The binder covered a surface of a Rickettsia transcriptional regulator formed mainly by the C-terminal helix, together with strands and a helical turn from elsewhere in the chain. The surface mixed hydrophobic side chains with acidic and other polar groups. The binder was a nanobody of 122 residues.

Target sequence: MDTKLISIVELPEFQKFAKDYLSEKECMEIINYIAANPNQGNIIRGTGGIRKLRFALTNNKGKSGGMRIIYFYHNENMPVFLITGFIKSKMENISQDTCNELKNLSKTLIKLYN

Starting nanobody sequence: QVQLQESGGGLVQAGGSLRLSCAVSGSSSSFFFTGWYRQAPGKQREFVASISVGGPDRYRDSVKGRFTISRDNAKNTVYLQMNSLKPEDTAVYYCNALGLELKGGLTLKHYWGQGTQVTVSS

Predicted structure:
Amino acid sequence: MDTKLISIVELPEFQKFAKDYLSEKECMEIINYIAANPNQGNIIRGTGGIRKLRFALTNNKGKSGGMRIIYFYHNENMPVFLITGFIKSKMENISQDTCNELKNLSKTLIKLYN
Amino acid sequence: QVQLQESGGGLVQAGGSLRLSCAVSGSSSSFFFTGWYRQAPGKQREFVASISVGGPDRYRDSVKGRFTISRDNAKNTVYLQMNSLKPEDTAVYYCNALGLELKGGLTLKHYWGQGTQVTVSS
């Protein structure tokens, strides 16, 4: 049996988001889900592999309501990085500049952690 | 506004020691990486050591075992302890930090200090 544990690194902006919007239980559930399913989030185009994953804030709030968690998973040889989160209404306007900065971040994380 | 301030440089004889400090001042910022770089006259700036959130401390091969990077979170300061100094360690040493800011959009911010001179005489 050869099961490899995936390390999670919470970047400070994720910690601020979690403190503001997530209970401890919700934060643990999100972390555990991403650790078990690091490839499930959709890649944000133009970011070099930064992913977003949707979570509901409350039960039965409709379609894609709630929040999105922004994270980076490259391979099993480095941690999964929890970068930040957005409430849906704030996330619908990801600018090209933000995508470019996320691309810079993904390349930087590979360089610093590989 | 965030500023990095290096201190602790100076003139030292070969075999001696110095401790460099990089103090953060200004508005609170969250860094995920802090490092030391150096630049000797006529050479490109080169990596020396770094400390990052959830990652290993890293060192240039030529300083491993002689230099130690550390962080004091209470003082918001990163240190470089330099032991067994050699003339080839002579350079201006720069503190560098990377952080993310959410201000109208997500921005990767690079911060540099102004540098502190280290001179190692034979």
């Amino acid at each position: 049996m050869d099961t490899k544990l995936i390390s999670i690194v919470e970047l400070p902006e994720f910690q601020k988001f979690a403190k503001d919007y997530l209970s401890e239980k919700e934060c643990m559930e999100i972390i555990n889900y991403i650790a078990a399913n690091p490839n499930q989030g959709n890649i944000i185009r133009g970011t070099g592999g930064i992913r977003k994953l949707r979570f509901a804030l409350t039960n039965n709030k409709g379609k894609s309501g709630g929040m999105r968690i922004i994270y980076f998973y490259h391979n099993e040889n480095m941690p999964v990085f929890l970068i930040t989160g957005f409430i849906k209404s704030k996330m619908e306007n990801i600018s090209q500049d933000t995508c470019n900065e996320l691309k810079n971040l993904s390349k930087t994380l590979i360089k610093l952690y590989n | 506004q965030v500023q990095l301030q290096e201190s602790g440089g100076g003139l030292v004889q070969a075999g001696g020691s110095l401790r460099l400090s990089c103090a953060v001042s200004g508005s609170s910022s969250s860094f995920f990486f802090t490092g030391w770089y150096r630049q000797a006259p006529g050479k490109q700036r080169e990596f020396v050591a770094s400390i990052s959130v959830g990652g290993p401390d890293r060192y240039r091969d030529s300083v491993k075992g002689r230099f130690t990077i550390s962080r004091d979170n209470a003082k918001n300061t990163v240190y470089l302890q330099m032991n067994s100094l050699k003339p080839e360690d002579t350079a201006v040493y720069y503190c560098n930090a990377l952080g993310l800011e959410l201000k109208g959009g997500l921005t990767l911010k690079h911060y540099w200090g102004q540098g502190t001179q280290v001179t190692v005489s034979s």

Residues were numbered sequentially along each chain, not by an antibody scheme. All structures and outcomes were computed, and no affinity was measured. Each candidate carried swaps in the nanobody and was compared with the parent sequence, meaning the best design up to that point.

In the starting model, nanobody CDR1 met target L11, P12, L105, L109 and L112. CDR2 reached target V9 and the C-terminal Y113 and N114, while CDR3 lay along the helix from target E101 to L105.

## Candidate 1

G54→L in CDR2 lowered predicted affinity and was not kept. The glycine had only grazed target V9, P79 and Y113, and with leucine the complex could not be modelled reliably. A branched hydrophobic side chain may have been hard to accommodate there.

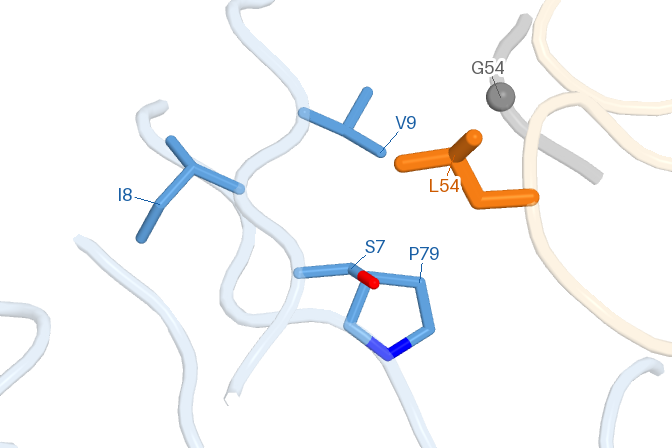
G54→L is shown near target S7, I8, V9 and P79, with the old side chain gray, the new one orange and target residues blue, as in all close-ups. Only one of the repeated predictions is pictured each time, with dashes for its possible hydrogen bonds; some don't hold up in repeat predictions, and the text doesn't count them.

## Candidate 2

With R58→T + L108→F, predicted affinity fell, and the parent sequence stood. In CDR2, R58 had hydrogen-bonded to the backbone of target N114. In CDR3, L108 had rested against target N104 and L105 and made a backbone hydrogen bond to target E101. The candidate had no dependable binding pose, and the two swaps could not be judged separately.

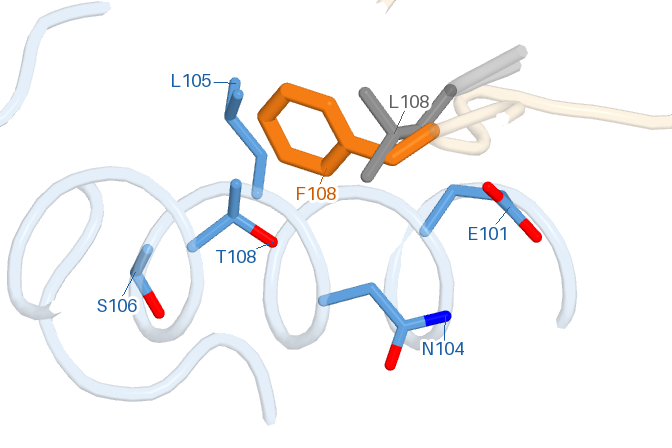
L108→F is shown near target E101, N104, L105, S106 and T108, with the variant laid onto the earlier pose.

## Candidate 3

Predicted affinity fell with S30→K in CDR1, which was discarded. The serine had sat against target P12, whereas the lysine variant could not be placed with confidence. A long, charged side chain was plausibly a poor partner for the proline ring.

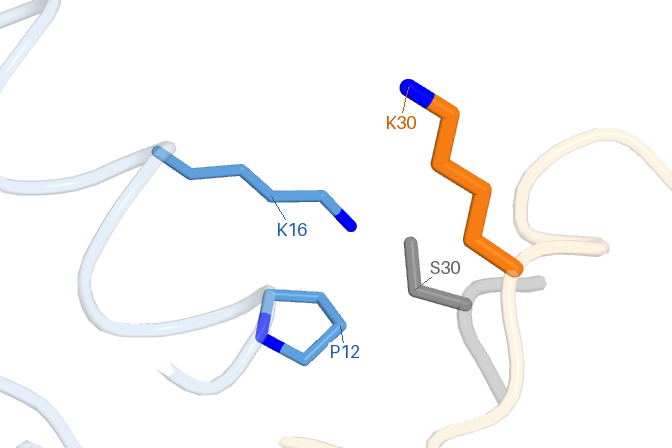
S30→K is shown near target P12 and K16, with the variant laid onto the earlier pose.

## Candidate 4

F31→V in CDR1 raised predicted affinity, and this candidate became the parent sequence. Both side chains only brushed target P12, so the changes lay elsewhere. Nanobody R58 gained contact with target Y113, nanobody L102 with target E13, and nanobody L106 with target T98. Meanwhile, nanobody S30 left target P12, and nanobody S52 and V53 lost their packing and backbone hydrogen bond, respectively, to target Y113. Valine may have acted indirectly, altering how the loops settled.

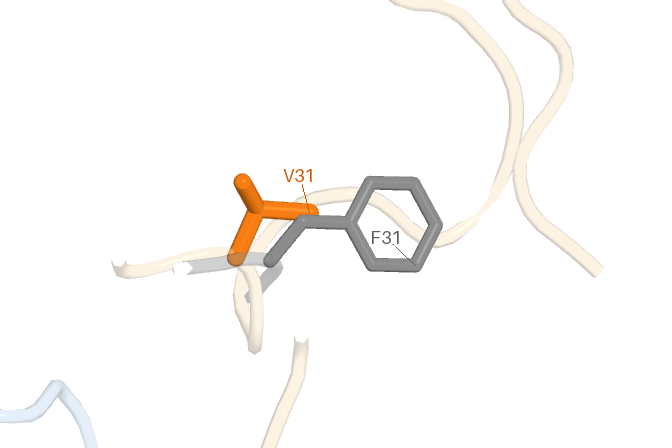
F31→V is shown, with no target residue close enough to be drawn.

## Candidate 5

R58→W + L108→Y brought a fall in predicted affinity and was not adopted. Tryptophan kept the contacts that R58 now made, a hydrogen bond to the backbone of target L112 and packing against target Y113. Tyrosine kept those of nanobody L108, adding packing against target E101 and a hydrogen bond to target T108. Nanobody F33 gained target F81 and L109, and nanobody F47 gained target L112, while nanobody F32 lost target L109. The richer interface did not explain the fall.

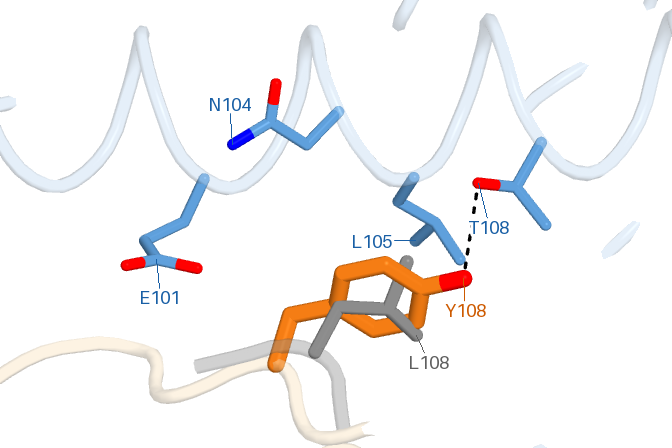
L108→Y is shown with target E101, N104, L105 and T108.

## Candidate 6

R58→V left predicted affinity about level, so arginine stayed. Valine still leaned on target Y113 but gave up the hydrogen bond to the backbone of target L112. Nanobody F32 also lost target L109, and nanobody L108 lost target T108. Neither the charge of R58 nor its hydrogen bond appeared essential.

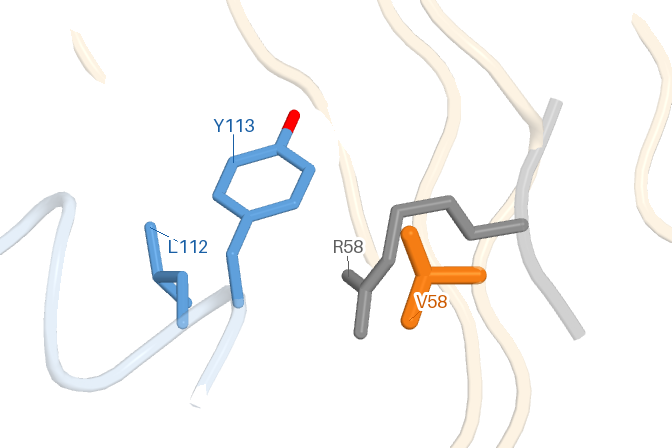
R58→V is shown with target L112 and Y113.

## Candidate 7

L108→Q caused a large fall in predicted affinity and was rejected. Leucine had lain across target N104, L105 and T108, with its backbone hydrogen-bonded to target E101. With glutamine, no reliable pose emerged. As the two side chains are of similar size, the result suggested that this patch of helix favored a nonpolar partner.

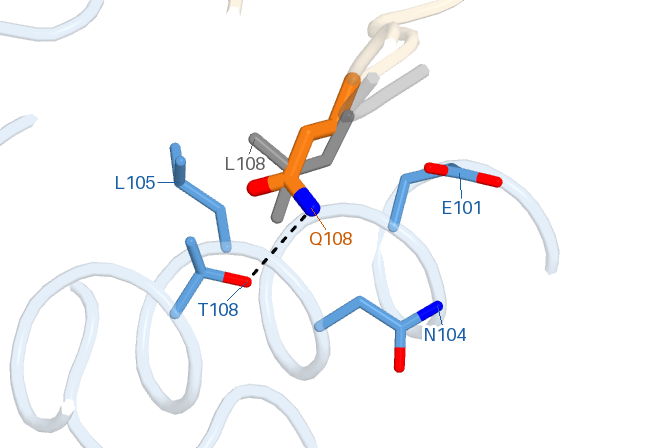
L108→Q is shown with target E101, N104, L105 and T108.

## Candidate 8

Predicted affinity fell with P56→I + L108→N, and neither swap was retained. In CDR2, isoleucine made firm contact with target S7, V9 and P79, where proline had only skimmed S7 and P79. Asparagine kept the backbone hydrogen bond to target E101 and formed further ones with that residue, but lost the packing against target N104, L105 and T108. That loss may have outweighed the gains, although the swaps were not separated.

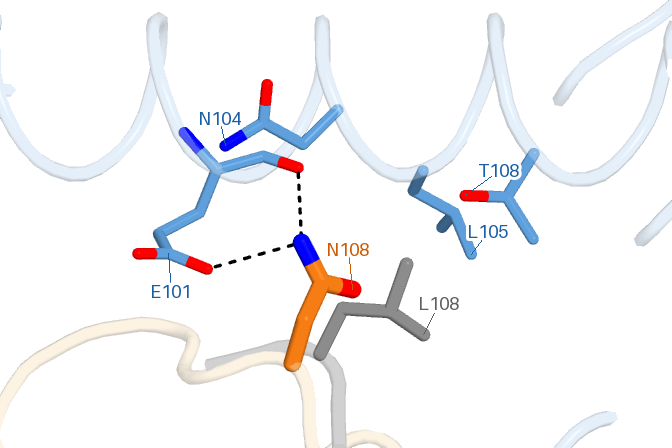
L108→N is shown with target E101, N104, L105 and T108.

## Candidate 9

S52→I in CDR2 produced a large rise in predicted affinity and joined V31 in the parent sequence. Serine had touched target V9, whereas isoleucine reached the ring of target F81. Nanobody F32 also gained target P12, and nanobody L100 lost target L11. Replacing a small hydroxyl side chain with a branched hydrocarbon probably covered this hydrophobic strand surface more effectively.

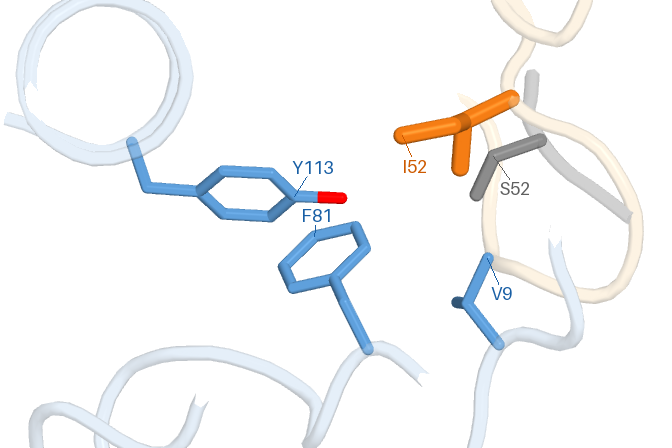
S52→I is shown with target V9, F81 and Y113.

## Candidate 10

With V31→A, predicted affinity fell sharply, so valine remained. Alanine, like valine, made only glancing contact with target P12, but nanobody I52 no longer reached target F81. Position 31 may have helped to position the neighbouring loop, with alanine too small for that role.

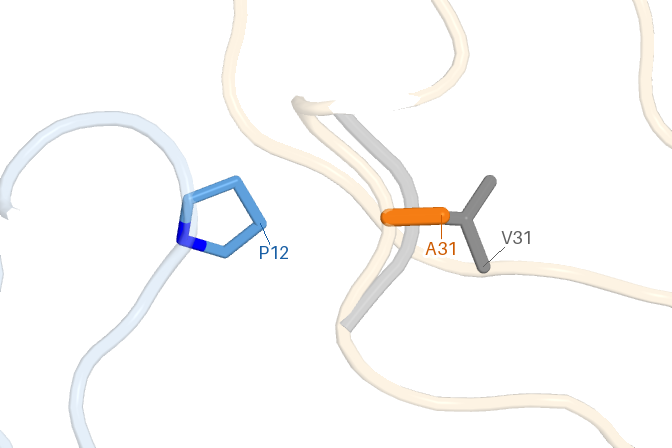
V31→A is shown with target P12.

## Candidate 11

F32→Y + L100→H lowered predicted affinity steeply and was set aside. The binder shifted on the target. In CDR1, F32 had contacted target L11, P12 and L105, but tyrosine met target V9 instead. In CDR3, histidine settled against target P12, whereas L100 had only loosely approached target L11, E13, I83 and L105.

Nanobody I52 moved from target F81 to L112, and nanobody V53 regained its backbone hydrogen bond to target Y113. Nanobody R58 lost target Y113, and nanobody L102 lost target E13. Added polarity beside a hydrophobic patch may have displaced the binder, but either swap could have been responsible.

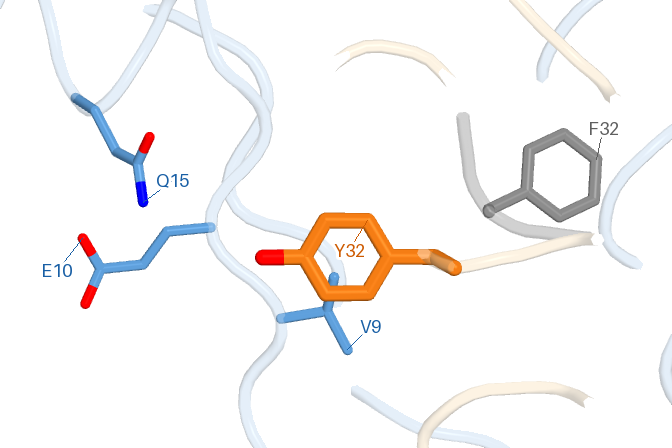
F32→Y is shown with target V9, E10 and Q15, with the old binder laid onto the new pose.

## Candidate 12

Predicted affinity fell steeply with L108→E, and leucine was retained. Glutamate hydrogen-bonded to target T108 and to the backbone of target L105, and still lay against T108. It lost the packing against target N104 and L105 and the backbone hydrogen bond to target E101. New contacts of nanobody I52 with target V9, and of nanobody L98 with target L112, did not compensate. As with glutamine, a polar group seemed a poor substitute for leucine, and a negative charge near target E101 may have added to the cost.

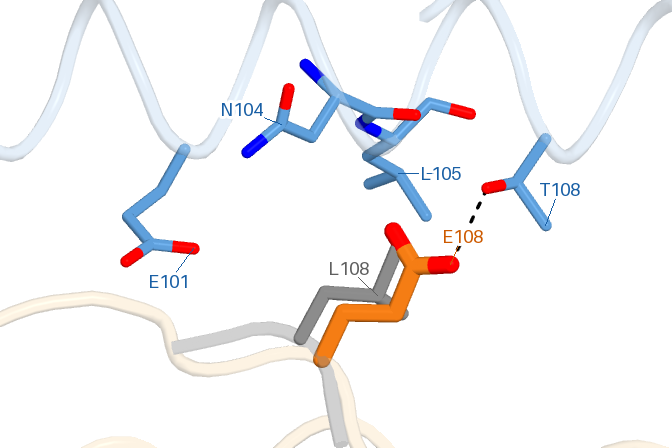
L108→E is shown with target E101, N104, L105 and T108.

## Candidate 13

L102→V in CDR3 made no clear difference to predicted affinity and was not carried forward. Valine lay against target E13 as leucine had, and nanobody I52 gained contact with target V9. The shorter aliphatic side chain was apparently sufficient here.

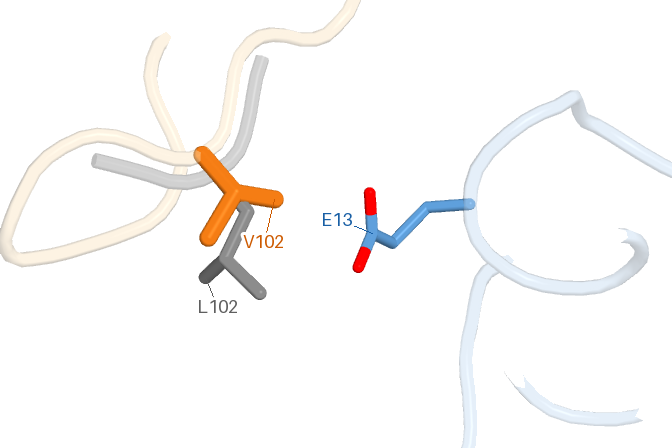
L102→V is shown with target E13.

## Candidate 14

V31→Y + T107→N led to a large fall in predicted affinity, leaving the parent sequence in place. Position 31 still only brushed target P12, and position 107 in CDR3 only brushed target E101, so the contacts offered no explanation. A penalty for an aromatic ring at 31 would agree with the earlier advantage of valine over phenylalanine, but the tyrosine was not tested alone.

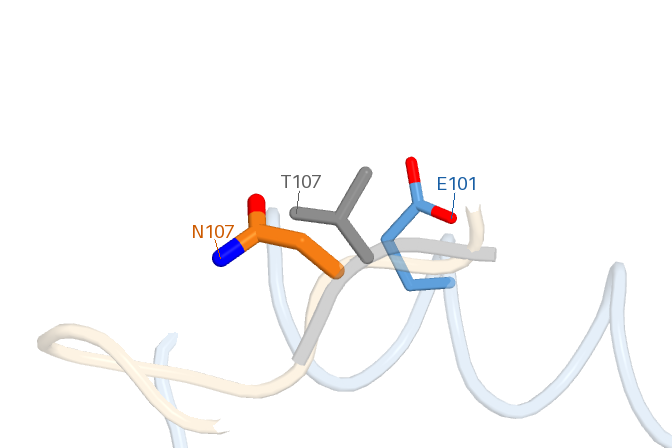
T107→N is shown with target E101.

## Candidate 15

Predicted affinity held roughly steady with S29→D in CDR1, and the swap was not kept. Both residues made only marginal contact with target P12. The position probably lay far enough toward the rim to tolerate a negative charge.

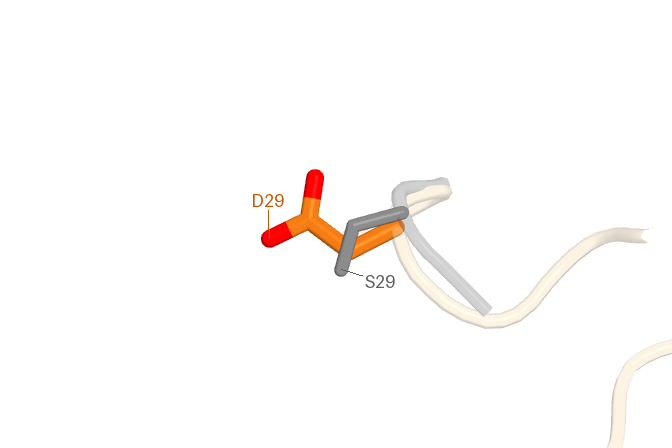
S29→D is shown, with no target residue close enough to be drawn.

## Candidate 16

S29→G + G54→N left predicted affinity essentially unchanged, and the parent sequence stood. Position 29 remained at the fringe of target P12. Asparagine at 54 skimmed target I8 and V9, as glycine had, and also approached target Q15. Glycine was therefore not required at 54 in this background, although leucine had been unfavorable in the starting design.

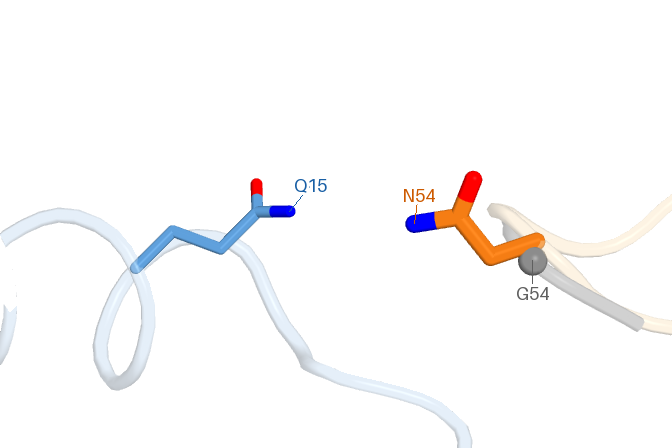
G54→N is shown with target Q15.

## Candidate 17

With G99→S + G105→I, both in CDR3, predicted affinity rose, and the pair entered the parent sequence. Position 99 had no consistent target contact before or after. Isoleucine at 105 lay against target D97, where glycine had only grazed target T98. Backbone hydrogen bonds also appeared from nanobody L102 to target E13 and from nanobody L106 to target T98. Replacing the glycines may have stiffened the loop in a suitable shape while extending its contact, but neither swap could be credited alone.

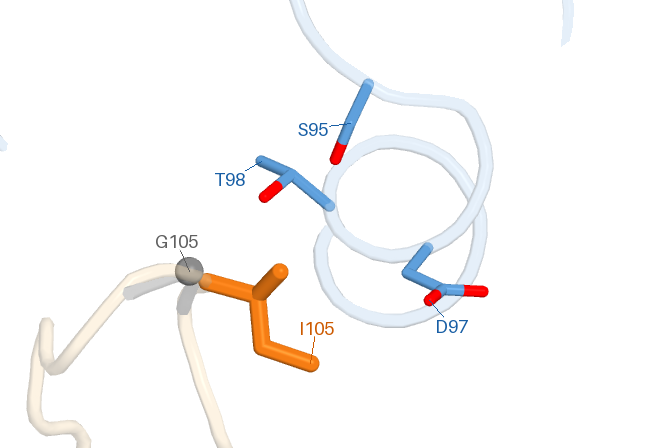
G105→I is shown with target S95, D97 and T98.

## Candidate 18

D57→T in CDR2 scarcely moved predicted affinity and was not adopted. Neither residue made lasting contact with the target, which probably explained why removing the charge mattered so little.

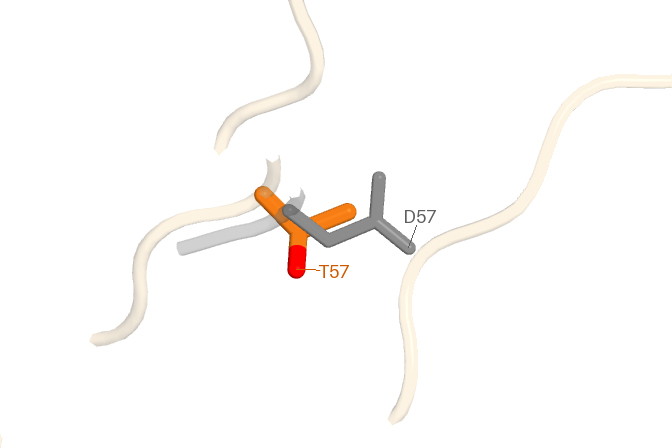
D57→T is shown, with no target residue close enough to be drawn.

## Candidate 19

R58→S + L106→N sent predicted affinity sharply down and was rejected. R58 had engaged target Y113 and the backbone of target L112. Nanobody L106 had nestled against target T98 and L102, with a backbone hydrogen bond to T98. The candidate could not be positioned reliably. Since valine had been tolerated at 58, the loss of the hydrophobic side chain at 106 was a plausible cause, although serine at 58 may also have contributed.

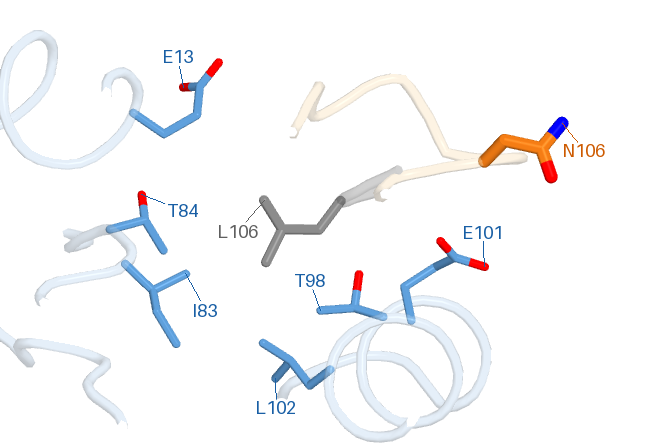
L106→N is shown near target E13, I83, T84, T98, E101 and L102, with the variant laid onto the earlier pose.

## The resulting design

The best design was candidate 17, which carried F31→V + S52→I + G99→S + G105→I relative to the start. Its predicted affinity was far above that of the starting nanobody, and its interface was modelled with confidence.

Final nanobody sequence: QVQLQESGGGLVQAGGSLRLSCAVSGSSSSVFFTGWYRQAPGKQREFVASIIVGGPDRYRDSVKGRFTISRDNAKNTVYLQMNSLKPEDTAVYYCNALSLELKGILTLKHYWGQGTQVTVSS

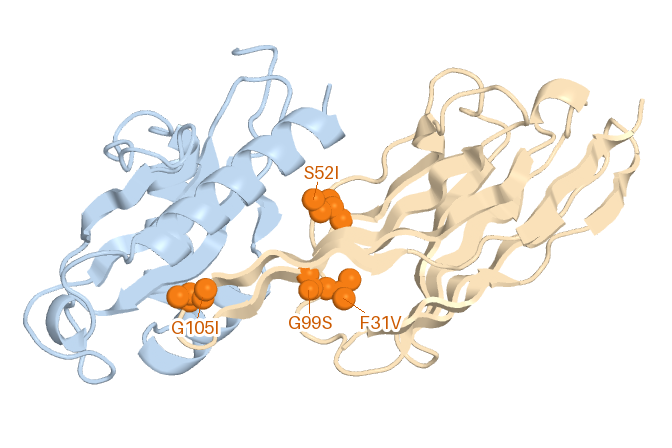
The final complex is shown with the target pale blue, the binder pale orange and the side chains that differ from the start as orange spheres.

The predictions favored hydrophobic side chains across this surface, supported by backbone hydrogen bonds from CDR3. Nanobody I52 covered target V9 and F81, nanobody F32 met target L11 and P12, and nanobody F33 met target L112, although F33 was never varied. Along the helix, nanobody L108 covered target N104 and L105, and nanobody L106 covered target T98 and L102. Isoleucine at nanobody position 105, against target D97, was favored together with serine at 99. Valine was the preferred residue tried at nanobody position 31, despite making little direct contact.

There was more freedom at the edges of the nanobody's footprint. Position 58 accepted arginine or valine against target Y113, position 102 accepted leucine or valine against target E13, and the swaps tried at 29 and 57 had little predicted effect.

The predictions argued most clearly against glutamine or glutamate at nanobody position 108 and alanine at 31, and also against lysine at 30 and leucine at 54 in the starting background. Paired swaps gave more tentative warnings against aromatic residues at 108 and added polarity at 32, 100 or 106. Overall, the models favored keeping aliphatic side chains against the target helix over trading them for extra hydrogen bonds.